# Designing a minibinder against an AbiEii toxin

The target is the nucleotidyl transferase AbiEii toxin of a type IV toxin-antitoxin system from Betaproteobacteria.

Target sequence: MTVTLYKAQDELLDTIFPSLEKLGIPDAILAGGTALARYYLKHRVSYDLDFFVGYAFNPEKLAVELGKIGVRLEGVDAQSDGKWARQLHANAMVGEQMIKVSFIEDLYADIWPRKQFGLVVTEEIGGLYHRKLRTISGTGYGKEVQGARQTARDLFDVYVLNGQIESVEKFLAHANAHGANFPIDALCANTFSMPWIDLINEFENLVFLPPFENLSLIGDVKPALVEQALALQEIGN

Starting binder: MTLYINAEDFTFDEIKKLVKYFRKLGFSAPYPKDFDGEIYFVFSNKDADGEFADLDSLDEQNEYAKKVVKSL

Folding the sequences together gives this model.
């Protein structure tokens, strides 16, 4: 199952990345959970392909051009109102696999250097770390709720980043010194108010890779992230 | 210096231009902040001086940002 999923993702990535200029998105990068999980952390199975695009693009045209290069889309949801970030959301069909894809106009392009894995262009891990923390803290990319996203997979991703790459506190000190201007107060507030109990079922449904098979959201993830939020609060004053 | 730029006064294309412009001046990447149901993009630069000295209100900051966008 995982091999079949990742082969389908690779088919999409190997079709899309050589064609970025033809698609009108020449500076697109792969980010989000799949970039983190497949190229850096290898901590869980990740399903979606999330692209960030620095150029203004036409989501309806992008959907058509993807079809022309052989990417079969279903459930196309395009936001092309220039008032908000332009977005394309769809399901890409590869054989029997249905892979959610998104292309979102980016406010944070080029803060971290790009990194390439074969044909795939992503960011250095600091960029992906930064974006994951903004997801938990809240962002204003579109007409949707500008509050924080509350998902078990985001909390797990930050837990692993915190333990394996750099603690949240140390990472944010470095990021802010380089001009990231991260809203530390929002991150702390959202960590404290996170609906941890309500997220247990979602957390347990994640497909963990070694050594995380026996990880507990309440017993392991929450204490680690609350500790970081408390440390950040003390630095903020 | 902290600049609060009201998202309602600009298109997303204009916000991207402001992000690029202010980053060249040493400002940070912006973050969104909700002020009583209105979304502001917040830019900061602790070392900013000069042309920013007289921007004491949200209205003045927004008018400055509009002038910048028109000049780009």

All structures and binding outcomes here are computer predictions, not measurements.

## Mutant 1

The model cannot place the starting binder reliably, so its loop residues F10 and P30 have no known partners. If you try F10→S with P30→K, what predicted outcome would you anticipate?

Result: A decline. The binder still has no settled position, so contacts cannot explain the drop. The starting design stays.

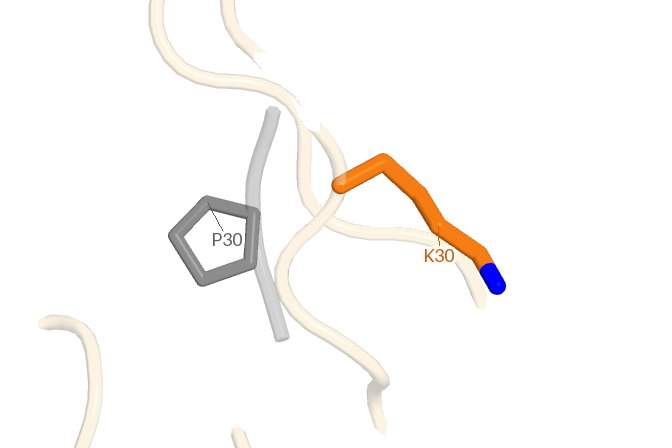
P30→K, with the old binder laid onto the new pose and no target residue near enough to draw; close-ups show old side chains in gray, new ones in orange and target residues in blue. In every panel, a dashed line is a polar contact in that particular model; the text follows the consensus of the predictions, so the two can differ.

## Mutant 2

The binder's loop residue S28 also has no known partner. Is S28→L predicted to give a stronger binder, a weaker binder or no change?

Result: A stronger binder, and the replacement is kept. L28 rests against the target's N176, G179, A180 and N181. Leucine probably covers this patch of mostly small residues better than serine can.

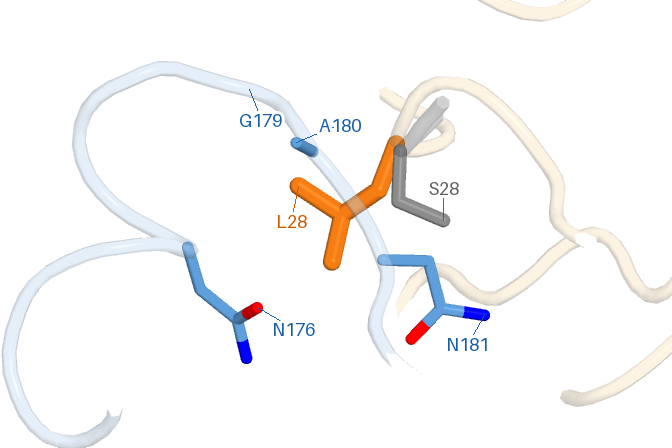
S28→L with target residues N176, G179, A180 and N181.

## Mutant 3

In the best design so far, the backbone of F10 hydrogen-bonds to the target's K83. Does F10→T hurt or help predicted binding?

Result: Neither, so F10 stays. T10 only grazes K83, but the binder's T11 now leans on it, while D13 and R23 gain hydrogen bonds to the backbone of target G82 and A109. These gains may offset the loss.

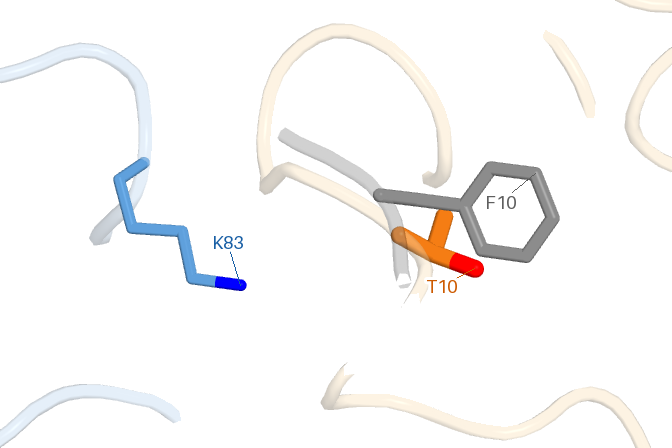
F10→T with target residue K83.

## Mutant 4

The binder's F10 has its bond to K83. K16, in the first helix, lies against the target's E105, forms a salt bridge with it and hydrogen-bonds to the backbone of G54. What would you expect the model to make of F10→E with K16→F?

Result: A steep decline, and the pair is dropped. The binder loses its settled position. Phenylalanine cannot make lysine's polar bonds, a plausible cause, though F10→E may contribute.

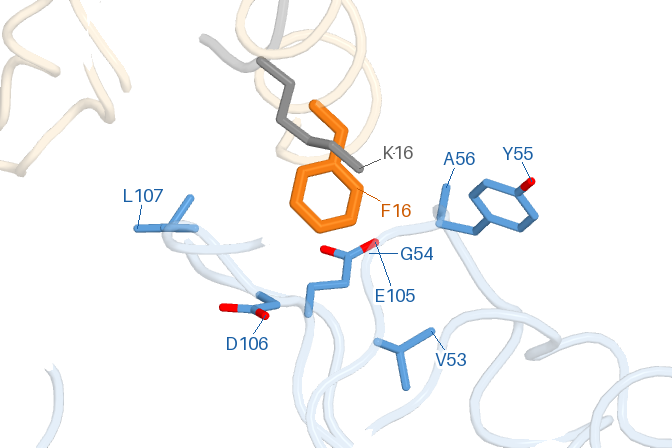
K16→F with target residues including G54, E105 and L107.

## Mutant 5

The binder's F12 nestles against target W84, A85, E105 and L107, with backbone bonds to G82 and K83. The backbone of P30 bonds to target Y108. Sort F12→Y with P30→K by predicted effect: stronger, weaker or unchanged.

Result: Much weaker, with no reliable placement, so neither is kept. A hydroxyl may fit poorly in F12's largely nonpolar site, or the loop may need proline's rigidity. The pair cannot separate these explanations.

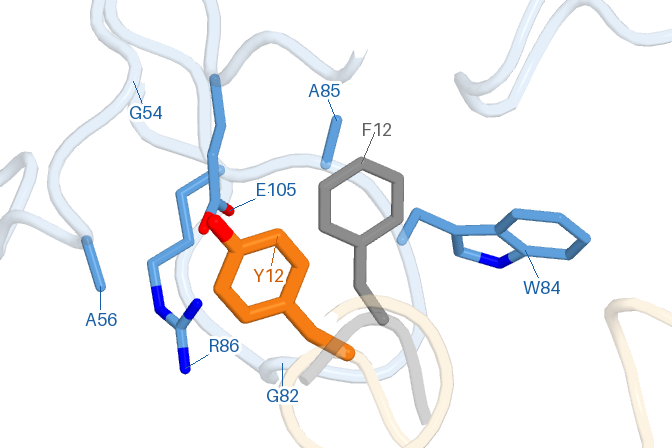
F12→Y, laid onto the earlier design's pose, with target residues including G82, W84, A85 and E105.

## Mutant 6

S44, in the binder's third strand, hydrogen-bonds to the target's N181. K70, in the second helix, makes no lasting contact. Say whether S44→Y with K70→A hurts or helps predicted binding.

Result: It helps, and both are carried forward. Y44 merely brushes N181 and A70 has no steady partner, so the contacts do not explain the gain.

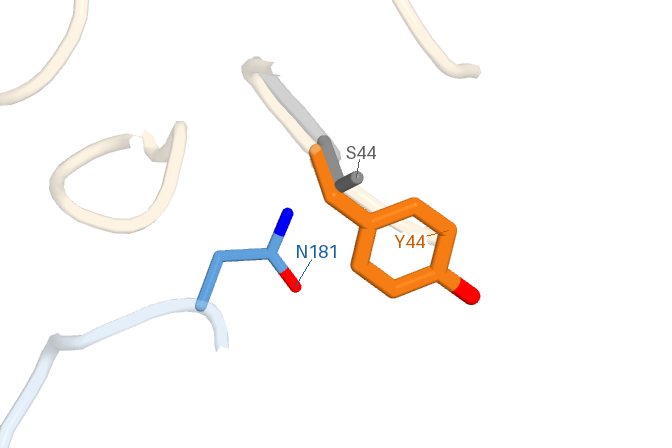
S44→Y with target residue N181.

## Mutant 7

The binder's K16 keeps its bonds to target G54 and E105 and also touches L107. I39, in the third strand, rests on target V145. What prediction would you anticipate for K16→V with I39→K?

Result: A large decline, and both are set aside. The model no longer finds a dependable pose. Either the lost salt bridge or a new charge at a nonpolar contact could be responsible.

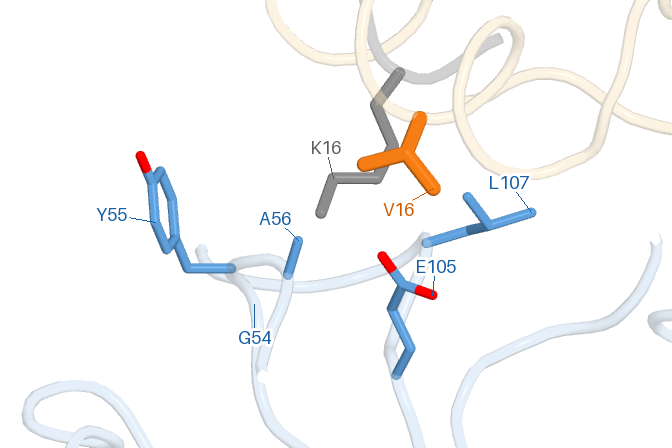
K16→V with target residues G54, Y55, A56, E105 and L107.

## Mutant 8

Now take K16→V alone, replacing the binder lysine that contacts target G54, E105 and L107. Which bin does the prediction fall in: stronger, weaker or no change?

Result: Far weaker, again without a settled pose, so K16 stays. This replacement is enough to account for mutant 7. In this design, the binder seems to need a positive charge facing E105.

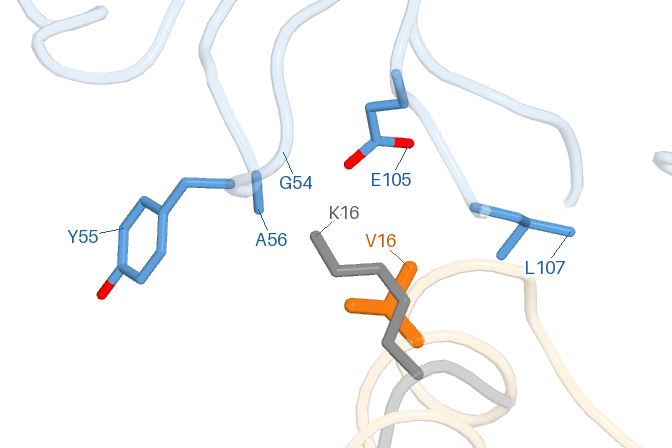
K16→V alone, with target residues including G54, E105 and L107.

## Mutant 9

The binder's I39 lies against target V145. Does I39→K alone hurt or help modelled binding?

Result: Neither, and I39 stays. K39 hydrogen-bonds to the backbone of target G140, apparently an even trade for the nonpolar contact.

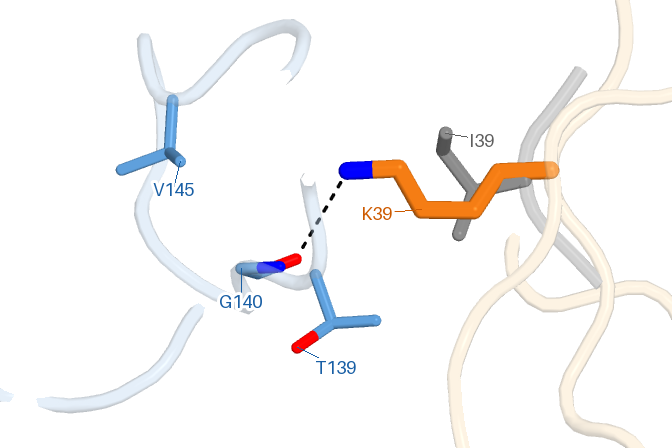
I39→K with target residues T139, G140 and V145.

## Mutant 10

The binder's loop residue D54 has no steady partner on the target. If you try D54→L, what predicted outcome would you anticipate?

Result: Essentially no change, and it is not adopted. L54 is likewise out of contact, so the added hydrophobic surface presumably has nothing on the target to cover.

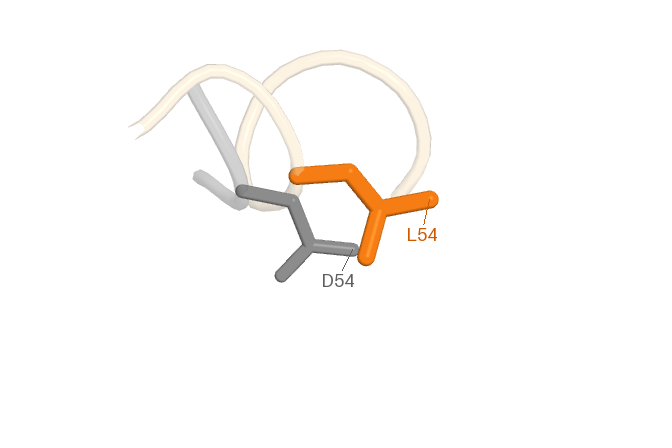
D54→L, with no target residue near enough to draw.

## Mutant 11

Y31, in the binder's second strand, sits against target N181, F182 and P183. Sort Y31→F by predicted binding: stronger, weaker or unchanged.

Result: Unchanged, and Y31 stays. F31 touches the same residues, suggesting that the ring does the work and the hydroxyl is dispensable.

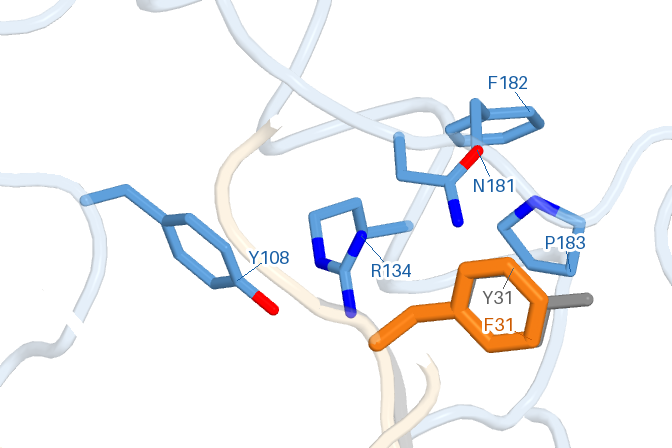
Y31→F with target residues including N181, F182 and P183.

## Mutant 12

The binder's E8 hydrogen-bonds through its loop backbone to target K83, while K66 in the second helix has no lasting contact. Is E8→D with K66→E predicted to hurt or help?

Result: Neither, so the pair is left behind. D8 keeps both the backbone bond and the negative charge, and E66 has no steady partner, which probably explains the tolerance.

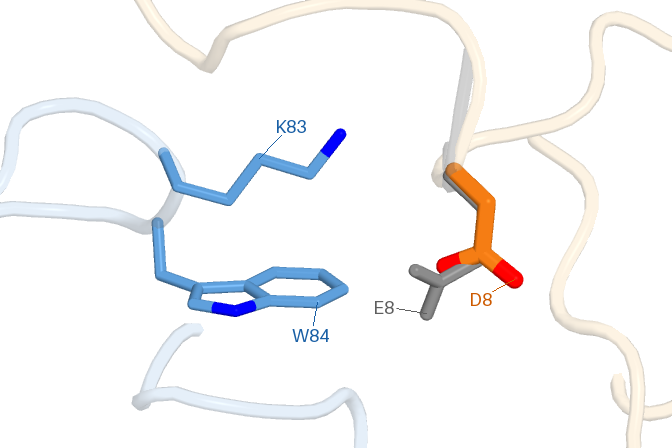
E8→D with target residues K83 and W84.

## Mutant 13

The binder's L28 covers target N176, G179, A180 and N181, and Y44 just reaches N181. What would you expect the model to predict for L28→S with Y44→I?

Result: A decline, and both are discarded. S28 loses N176 and the binder's Y31 loses target F182, although I44 settles against N181 and R23 bonds to the backbone of target A109 and D110. Together with mutant 2, this points to leucine's reach, but Y44→I may share the blame.

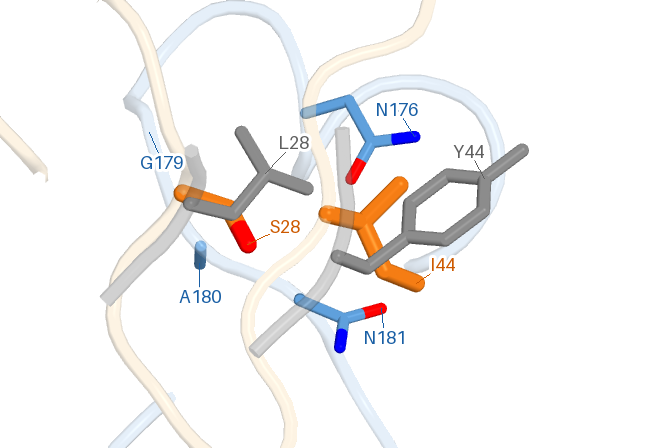
L28→S and Y44→I with target residues N176, G179, A180 and N181.

## Mutant 14

The binder's Y31 lies on target N181, F182 and P183. Is Y31→R predicted to make a stronger binder, a weaker one or no difference?

Result: A much weaker one, with no reliable pose, so Y31 stays. Since phenylalanine is tolerated here, the patch appears to prefer an aromatic ring to a flexible, charged chain.

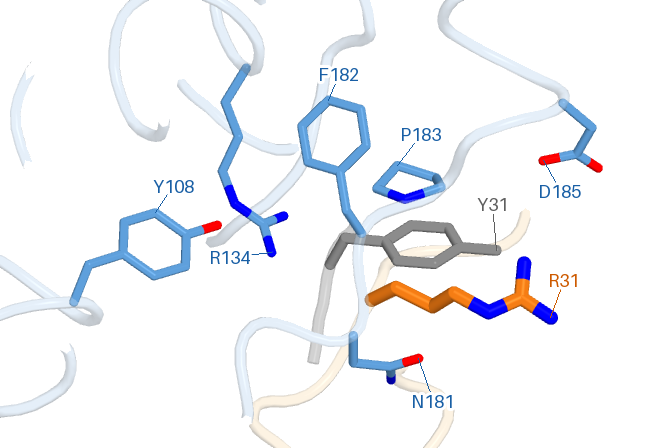
Y31→R with target residues including R134, N181, F182 and P183.

## Mutant 15

D13, in the binder's first helix, forms a salt bridge with target R86 but sits near the like-charged E105. K16 bonds to target E105 and G54 and touches L107. Say whether D13→S with K16→V hurts or helps predicted binding.

Result: It helps, and both are kept. S13 hydrogen-bonds to R86 and E105, and V16 rests against E105. The binder's K20 takes over the bond to G54, and R23 engages target A109 and I111, while P30 loses its bond to Y108.

K16→V alone is very costly in the model, so D13→S rescues it. Lysine may have been offsetting the repulsion between D13 and E105, a job that neutral serine makes unnecessary. D13→S is not tested alone.

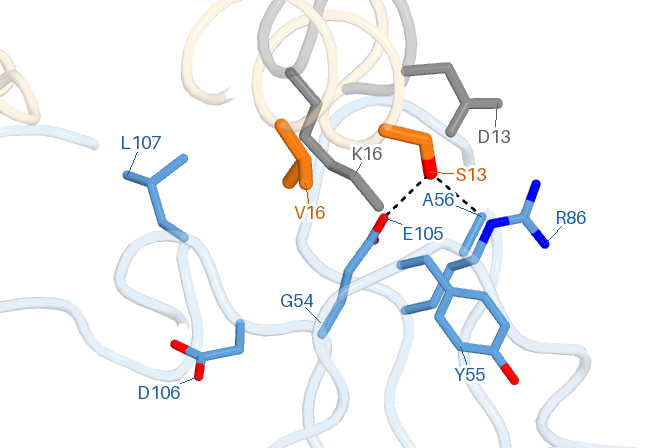
D13→S and K16→V with target residues including G54, R86, E105 and L107.

## Mutant 16

In the best design so far, the binder's I39 now rests on target Y141. If you try I39→K here, what predicted outcome would you anticipate?

Result: An improvement, and it is carried forward. K39 bonds to the backbone of target G140, as in mutant 9, but this time the binder's P32, D34 and F41 also gain contacts with target G138, Q146 and G140, respectively. The replacements at 13 and 16 may have positioned the binder to benefit.

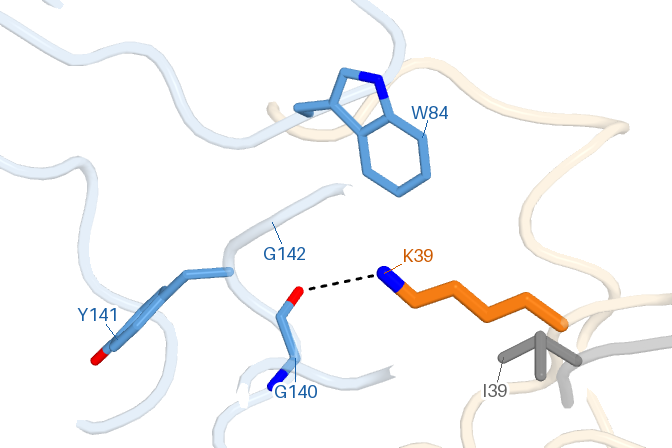
I39→K with target residues W84, G140, Y141 and G142.

## Mutant 17

The binder's K39 bonds to the backbone of target G140, and F43, on the same strand, lightly touches N181. Sort K39→L with F43→Q by predicted effect: stronger, weaker or unchanged.

Result: Far weaker, and neither is kept. L39 only skims G140 and Y141, and Q43 has no steady contact. The binder shifts: A7 and I15 meet target Y141, but E8 loses a salt bridge to K83, and L28 leaves N176 and A180. Leucine cannot make lysine's hydrogen bond, and glutamine may disturb the binder's own packing; either could contribute.

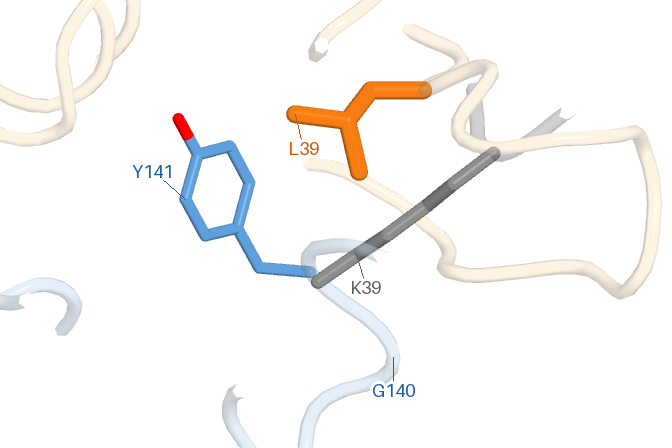
K39→L, with the old binder laid onto the new pose, and target residues G140 and Y141.

## Mutant 18

L58 and E60, in the binder's second helix, have no steady contact with the target. Does L58→M with E60→K hurt or help predicted binding?

Result: It helps, and both are kept. Neither new residue has a lasting partner. The binder's V42 gains a backbone bond to target N181 while D34 loses Q146, so any effect is probably indirect.

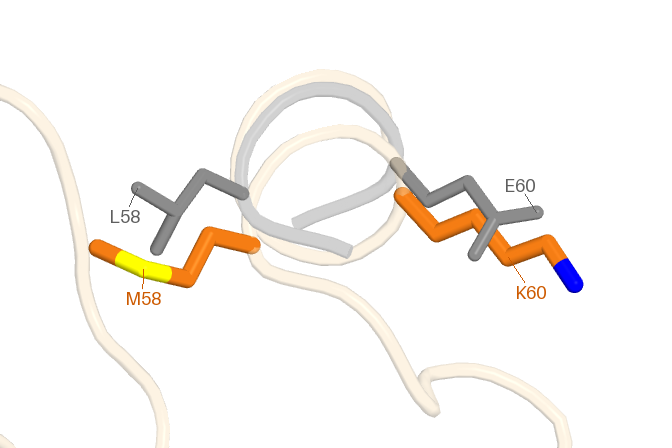
L58→M and E60→K, with no target residue near enough to draw.

## What the target wants

Mutant 18 is the best design overall, with a confidently modelled interface and far better predicted binding than the start. It carries D13→S, K16→V, S28→L, I39→K, S44→Y, L58→M, E60→K and K70→A.

Final binder: MTLYINAEDFTFSEIVKLVKYFRKLGFLAPYPKDFDGEKYFVFYNKDADGEFADLDSMDKQNEYAKKVVASL

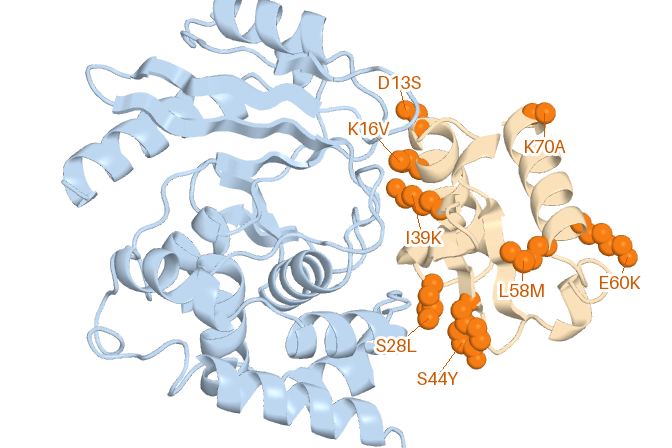
The final complex, with the target in pale blue, the binder in pale orange and side chains that differ from the start as orange spheres.

Along the binder's first helix, the predictions favor a small, neutral hydrogen-bonding residue at 13, facing target R86 and E105, paired with valine at 16. F12 lies against target W84, A85, E105, L107 and Y141, though it is never varied alone. K20 and R23 supply long, polar side chains that reach the target backbone at G54, A109 and D110, and E8 pairs with K83.

Around target N176 to P183, the predictions favor leucine at binder position 28 and an aromatic ring at 31. At the target's glycine-rich loop, they favor lysine at 39, bonding to the backbone of G140 and G142, but its advantage appears only with S13 and V16 in place.

The predictions argue against arginine at 31, serine at 28, and removing K16 while D13 remains. P30→K, F12→Y and F43→Q appear only in losing pairs, so they deserve caution, although none is individually shown to be at fault.